How does a binder grip a surface that mixes oily side chains, negative charges and exposed backbone? Nonpolar groups gain from being buried, but a polar group gives up water when it is covered and needs a partner in return. That is the problem at this site on 5-carboxymethyl-2-hydroxymuconate Delta-isomerase from Acinetobacter, and the binder facing it is a nanobody. Every structure here is a computer prediction, and every outcome is calculated from the modelled interface rather than measured.

Target sequence: MPHLIANYSENIKDLKVKELLLNMNKALFSTGLFATSEEIKSRGQCNYDVVIGLDSKEEAYLHIILYILSGRNDEEKDYLSRTLLKTVEQEITTTKREEISIQICIEVTEIDRKSYNKKII

Starting nanobody: QVQLQESGGGLVQAGGSLRLSCAASGNTDNILAMGWYRQAPGKERELVASILRNGVTFYADSVKGRFTISRDNAKNTVYLQMNSLKPEDTAVYYCAARYLGTRGGSLYDPRAYDYWGQGTQVTVSS

Computed backbone of the complex, before any changes:
Amino acid sequence: MPHLIANYSENIKDLKVKELLLNMNKALFSTGLFATSEEIKSRGQCNYDVVIGLDSKEEAYLHIILYILSGRNDEEKDYLSRTLLKTVEQEITTTKREEISIQICIEVTEIDRKSYNKKII
Amino acid sequence: QVQLQESGGGLVQAGGSLRLSCAASGNTDNILAMGWYRQAPGKERELVASILRNGVTFYADSVKGRFTISRDNAKNTVYLQMNSLKPEDTAVYYCAARYLGTRGGSLYDPRAYDYWGQGTQVTVSS
Repeated sequence: MPHLIANYSENIKDLKVKELLLNMNKALFSTGLFATSEEIKSRGQCNYDVVIGLDSKEEAYLHIILYILSGRNDEEKDYLSRTLLKTVEQEITTTKREEISIQICIEVTEIDRKSYNKKII
Repeated sequence: QVQLQESGGGLVQAGGSLRLSCAASGNTDNILAMGWYRQAPGKERELVASILRNGVTFYADSVKGRFTISRDNAKNTVYLQMNSLKPEDTAVYYCAARYLGTRGGSLYDPRAYDYWGQGTQVTVSS
């Protein structure tokens, strides 16, 4: 565990989703808050039916949810959230070529440790 | 294997200062975090301060503004500068290290640390 889901609107042109996911995994591991890199799993989901505000055409939306096991405090979760935001901003800034506003939203959510199970086969 | 050696404890008057040192030796390249815990008589061991490999720090609320954790990477040594000491800071102070490949968890949970020093007594007289 953790799990990361990156929900992005289809109008973010030339988004290298797999590279973004890898860079987020690297950033999470570099914090030292996760014992192994192999436990960090992330995926992208492209969204086509997206409305921002009152249907703004010059905006895009990238919503990232990081799921972690319970037991970390608010300061640790804030640090994880800020680390992800910095990583995403850097990736998008270096590849962005259009005049489109991107709302990057990061949240960190706990999963109950007592009901989480994992096995490798 | 990692060994941790604390130094710098002792007796000090309230309002005074002490600096604790923790020297790490052995295979130190895979240390993810180092920190200081303390245990007063009859109480649970609690986090005082922690420093991650990348230099980010965390503190217990009870010591924020008074204590500072720092690291000298060349010496593999972590320091705890303790200012404005109070009688309630009296405890045995333990150095601890979190190592790569162990179970993850909160820096505030002592079970997330793999190596521990022997402890150094800090006594703050009123």

Residues are numbered sequentially along each chain, not by an antibody scheme. Of the nanobody's binding loops, CDR2 gathers around the target's Tyr79, on a helix that also carries Glu75 and Glu76. CDR3 reaches from those glutamates to the target's Phe29 to Ala35 stretch, where a helix gives way to a loop. All replacements are made in the binder, and each design is built on and compared with the reference, the best design so far.

## Design 1

What happens when CDR3 changes arginine 98 to leucine and serine 106 to alanine?

Prediction: The design comes out far behind the starting nanobody. Arg98 hydrogen-bonds to the backbone of the target's Gly32, while Ser106 bonds to the target's Glu76 and rests against its Arg72. Neither new side chain can hydrogen-bond, which may be why no reliable complex emerges, though this design cannot separate their effects.

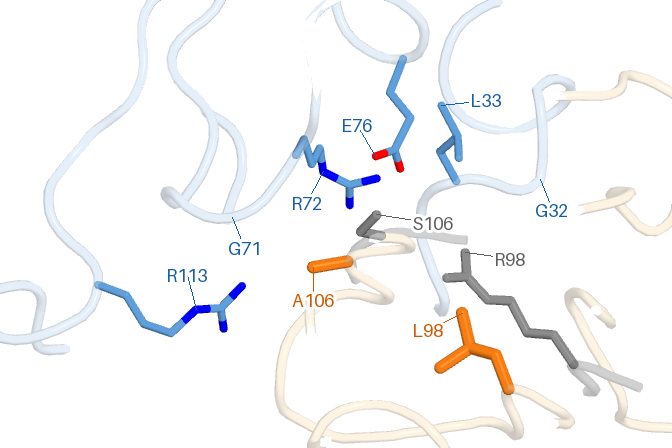
Serine 106 to alanine and arginine 98 to leucine, with old side chains in gray, new ones in orange, and target residues including Gly32, Arg72 and Glu76 in blue. Each close-up shows one of several predicted models, with close polar atoms joined by dashes; the discussion ignores those that don't recur across predictions.

## Design 2

How about leucine 32 to valine in CDR1, with leucine 107 to phenylalanine in CDR3?

Prediction: The pair is expected to help, and this design becomes the reference. The binder's Leu32 only grazes the target, whereas Val32 settles against the target's Gly32. Phe107 keeps leucine's contact with the target's Leu33 and its backbone hydrogen bond to Glu76, and adds packing against the target's Gly32 and Glu76.

Neighbouring contacts shift too. The binder's Gly105 gains a backbone-to-backbone hydrogen bond with the target's Leu33, Gly101 loses one with the target's Ala35, and Ser106 stops packing against the target's Arg72. A closer fit around the target's loop is plausible, but neither replacement can be credited alone.

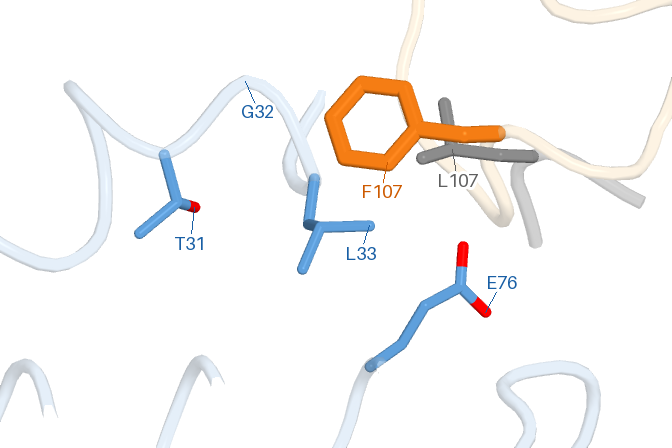
Leucine 107 to phenylalanine, beside the target's Thr31, Gly32, Leu33 and Glu76.

## Design 3

What follows from asparagine 54 to phenylalanine together with tyrosine 108 to aspartate?

Prediction: This is expected to hurt greatly, and the binder's placement becomes uncertain. In the reference, Asn54 hydrogen-bonds to the target's Tyr79, and Tyr108 lies against the target's Asn73 and Glu76 while bonding to Glu75. Phenylalanine cannot supply asparagine's bond, and aspartate would put negative charge near the glutamates. Either could be responsible.

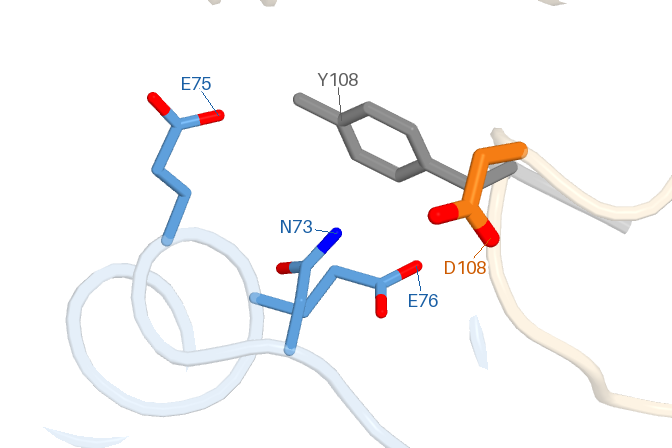
Tyrosine 108 to aspartate, with the target's Asn73, Glu75 and Glu76.

## Design 4

Does alanine 112 to aspartate, in CDR3, make a difference?

Prediction: It comes out far behind the reference. Ala112 has no steady contact with the target, so the contacts do not explain why a dependable complex is lost. A larger, charged side chain might disturb the shape of CDR3.

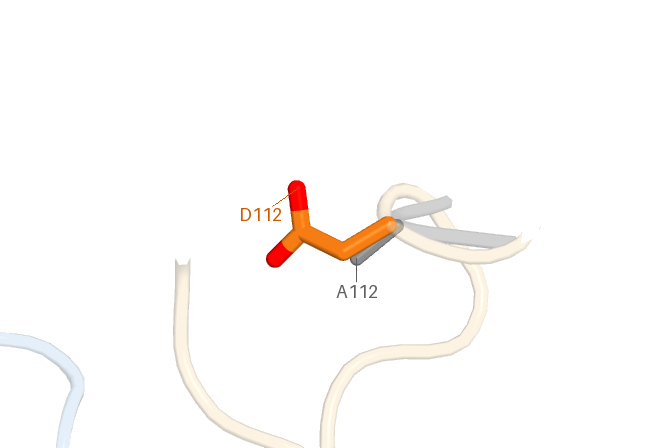
Alanine 112 to aspartate, laid onto the reference's pose, with no target residue close enough to draw.

## Design 5

And threonine 57 to isoleucine, in CDR2?

Prediction: The replacement is expected to hurt badly, leaving no trustworthy docking arrangement. Thr57 makes no lasting target contact, so any explanation is indirect. It sits between the binder's Val56 and Phe58, which both touch the target's Tyr79, and may help position them.

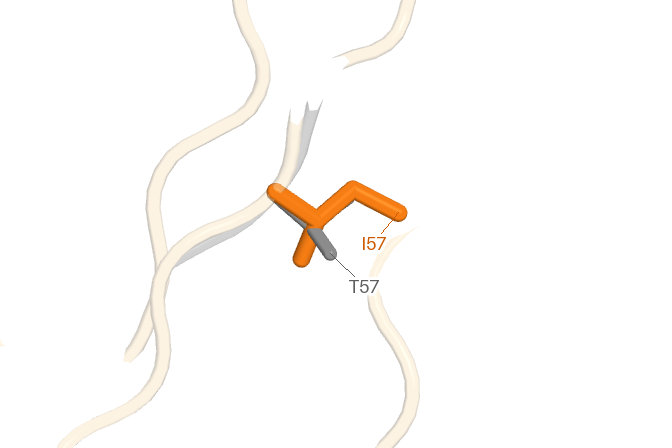
Threonine 57 to isoleucine, overlaid on the reference's pose, with no target residue within drawing range.

## Design 6

What does serine 106 to alanine do by itself?

Prediction: The design falls far behind. Alanine lacks the hydroxyl through which Ser106 bonds to the target's Glu76, and the binder can no longer be placed with confidence. That carboxylate probably needs a polar partner when covered. This loss could also account for Design 1, leaving the contribution of the binder's Arg98 unresolved.

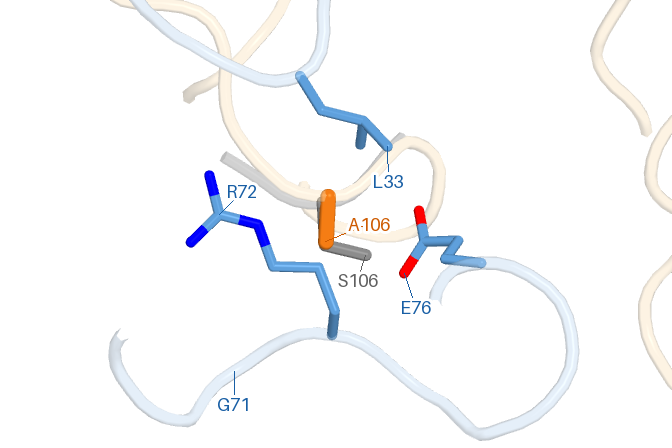
Serine 106 to alanine, laid onto the reference's pose, near the target's Leu33, Gly71, Arg72 and Glu76.

## Design 7

How does asparagine 54 to aspartate fare in CDR2?

Prediction: It comes out ahead and is carried forward in the new reference. Asp54 keeps the hydrogen bond to the target's Tyr79 and also packs against that residue. Aspartate has nearly the shape of asparagine, and its charged oxygens may accept a better hydrogen bond from the tyrosine hydroxyl.

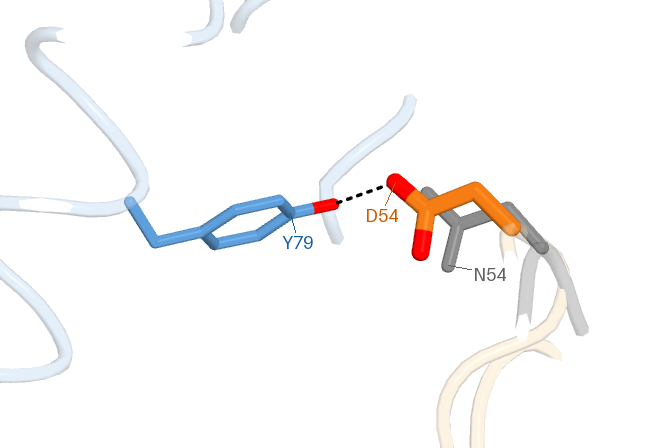
Asparagine 54 to aspartate, next to the target's Tyr79.

## Design 8

What if CDR3 takes leucine 100 to tyrosine and phenylalanine 107 to methionine?

Prediction: Together they are expected to hurt a great deal. Leu100 rests on the target's Phe29 and Ser30; Tyr100 stays on Ser30 and bonds to its backbone, but gives up Phe29. Met107 retains contact with the target's Leu33 and the backbone bond to Glu76, yet no longer packs against that glutamate. The binder's Asp54 also loses its packing on the target's Tyr79. The added hydrogen bond apparently cannot repay the lost packing.

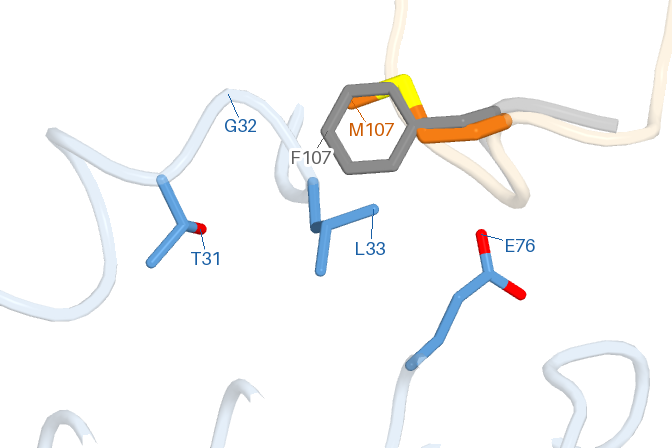
Phenylalanine 107 to methionine, among the target's Thr31, Gly32, Leu33 and Glu76.

## Design 9

Where does leucine 52 to methionine, in CDR2, leave the binder?

Prediction: It comes out behind the reference. Both side chains lie against the target's Tyr79, and the binder's Phe107 even gains contact with that tyrosine, so the contacts offer no clear cause. Flexible methionine may cost more to hold still than branched leucine.

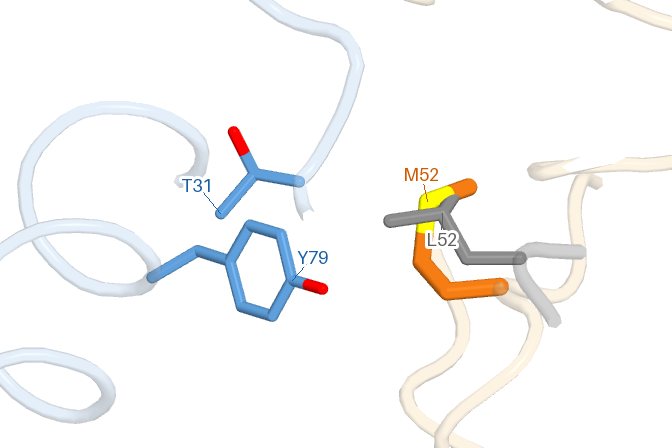
Leucine 52 to methionine, with the target's Thr31 and Tyr79.

## Design 10

What comes of glycine 105 to leucine plus phenylalanine 107 to isoleucine?

Prediction: This design lands far behind, without a convincing bound structure. The reference's Gly105 pairs backbone to backbone with the target's Leu33, while Phe107 covers the target's Leu33 and Glu76. A side chain at 105 could obstruct that close approach, and isoleucine lacks the ring's broad face. Their shares of the loss are unknown.

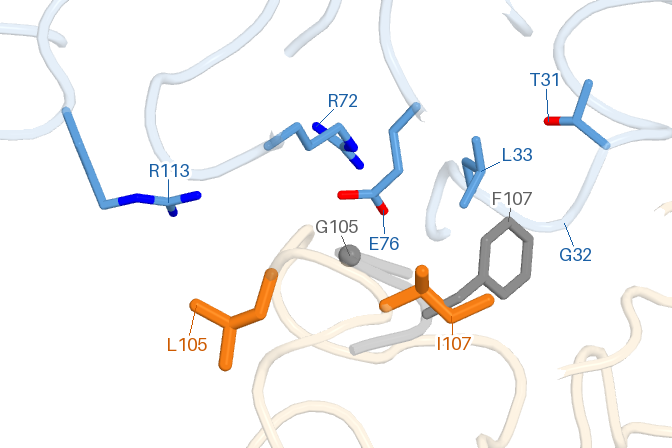
Phenylalanine 107 to isoleucine and glycine 105 to leucine, near target residues including Gly32, Leu33, Arg72 and Glu76.

## Design 11

How does the interface respond to phenylalanine 58 to aspartate?

Prediction: The replacement is expected to hurt severely. In CDR2, Phe58 spreads across the target's Glu75, Glu76 and Tyr79, whereas the Asp58 design has no well-defined placement. Loss of the ring and repulsion from the glutamates are both plausible causes.

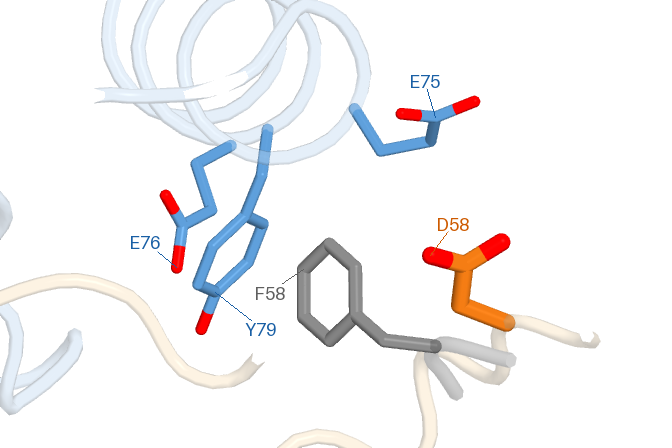
Phenylalanine 58 to aspartate, facing the target's Glu75, Glu76 and Tyr79.

## Design 12

What about leucine 52 to arginine, combined with glycine 101 to proline?

Prediction: The combination comes out far behind, and its docking is unreliable. Arginine brings a long, charged side chain where Leu52 meets the target's Tyr79. Gly101 only brushes the target's Phe29 and Ala35, but proline would restrict the CDR3 backbone. Either change might spoil the fit.

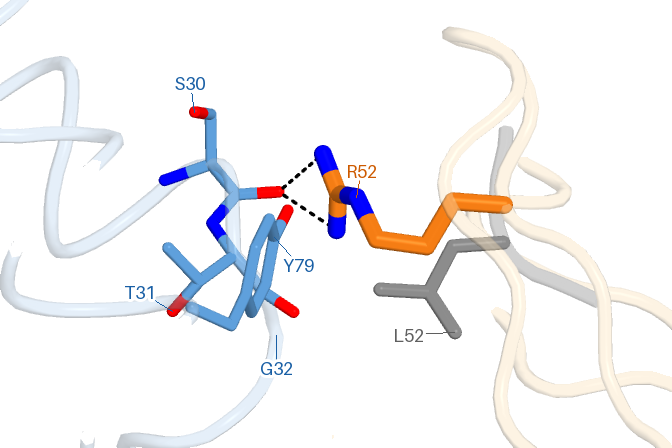
Leucine 52 to arginine, with the target's Ser30, Thr31, Gly32 and Tyr79.

## Design 13

What is the effect of phenylalanine 58 to leucine?

Prediction: It is expected to hurt by a wide margin. Phe58's packing across the target's Glu75, Glu76 and Tyr79 shrinks to a faint touch on Glu75. Leucine adds no charge, so repulsion cannot explain both results at this position. The likelier common cause is losing the reach and flat face of the ring.

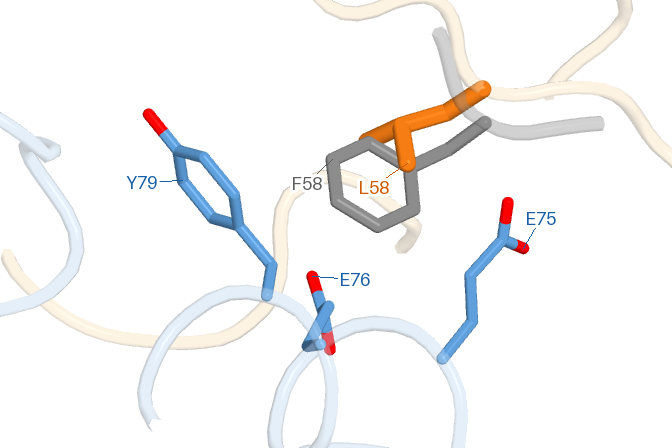
Phenylalanine 58 to leucine, beside the target's Glu75, Glu76 and Tyr79.

## Design 14

Does glycine 101 to serine change the picture?

Prediction: The design ends up far behind. Gly101 skims the target's Phe29 and Ala35, and Ser101 skims only Ala35, a difference too small to explain the result. Glycine can adopt backbone angles that are costly for other residues, and CDR3 may need that freedom here, which would fit the proline design too.

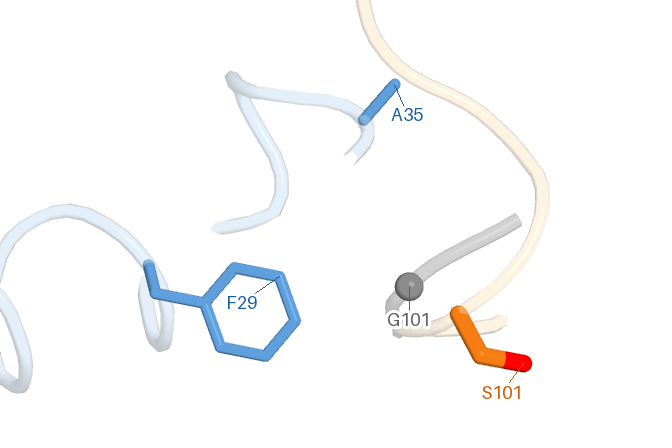
Glycine 101 to serine, near the target's Phe29 and Ala35.

## Design 15

How do arginine 98 to alanine and tyrosine 108 to asparagine work out together?

Prediction: They are expected to hurt heavily, and no credible complex results. Alanine cannot reproduce Arg98's bond to the backbone of the target's Gly32. Asparagine is polar, but probably too short to cover the target's Asn73 and Glu76 and reach Glu75 as Tyr108 does. Neither replacement is tested alone.

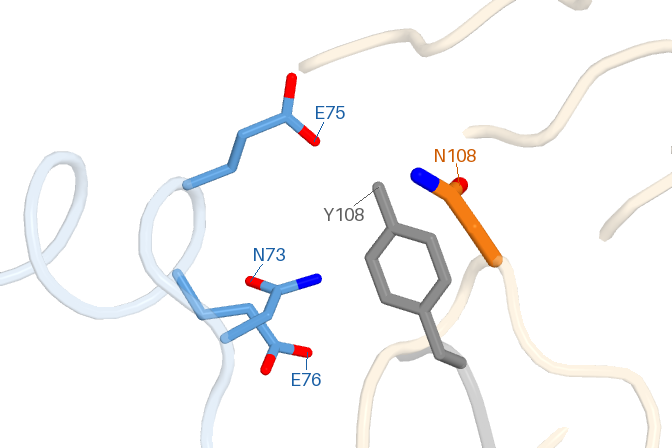
Tyrosine 108 to asparagine, alongside the target's Asn73, Glu75 and Glu76.

## Design 16

What happens with alanine 112 to glycine?

Prediction: This design comes out ahead and becomes the reference. Neither residue holds a steady target contact, and the binder's Asp54 loses its packing against the target's Tyr79 while keeping the hydrogen bond, so the contacts do not explain the gain. Given the result with aspartate at 112, less bulk or more backbone freedom may let CDR3 settle more comfortably.

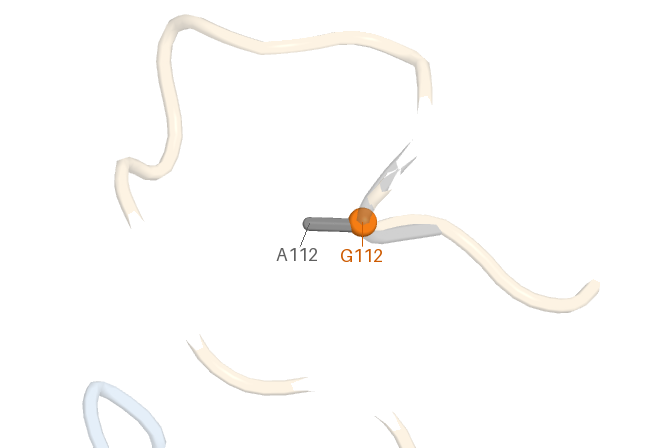
Alanine 112 to glycine, with no target residue near enough to show.

## What the target asks of a binder

The best design overall is Design 16, which comes out far ahead of the start in the prediction and has a confidently modelled interface. It carries leucine 32 to valine, asparagine 54 to aspartate, leucine 107 to phenylalanine and alanine 112 to glycine.

Final nanobody: QVQLQESGGGLVQAGGSLRLSCAASGNTDNIVAMGWYRQAPGKERELVASILRDGVTFYADSVKGRFTISRDNAKNTVYLQMNSLKPEDTAVYYCAARYLGTRGGSFYDPRGYDYWGQGTQVTVSS

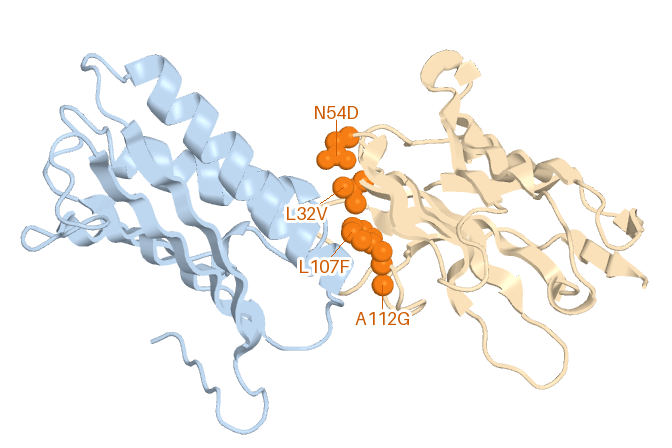
The whole final complex, with the target in pale blue, the binder in pale orange and side chains that differ from the start as orange spheres.

Around the target's Tyr79, the predictions favor nonpolar packing from the binder's Leu52 and Val56, an aromatic ring at 58 and a hydrogen-bonding aspartate at 54. At the target's glutamates, the favored design supplies polar partners: the binder's Ser106 bonds to Glu76, its Tyr108 bonds to Glu75, and its framework Lys64 forms a salt bridge with Glu75. Single replacements give particularly clear support to the Phe58 ring and the Ser106 hydroxyl.

Along the target's Phe29 to Leu33, the predictions favor packing from the binder's Val32, Leu100 and Phe107, with Arg98 and Gly105 bonding to the target's backbone. The evidence for these positions comes only from paired replacements.

The predictions argue against trimming aromatic contacts, removing hydrogen-bond partners or placing acidic side chains beside the glutamates. They also favor care where the binder hardly meets the target, with threonine at 57 and glycine at 101 and 112, perhaps because these residues shape the loops that do.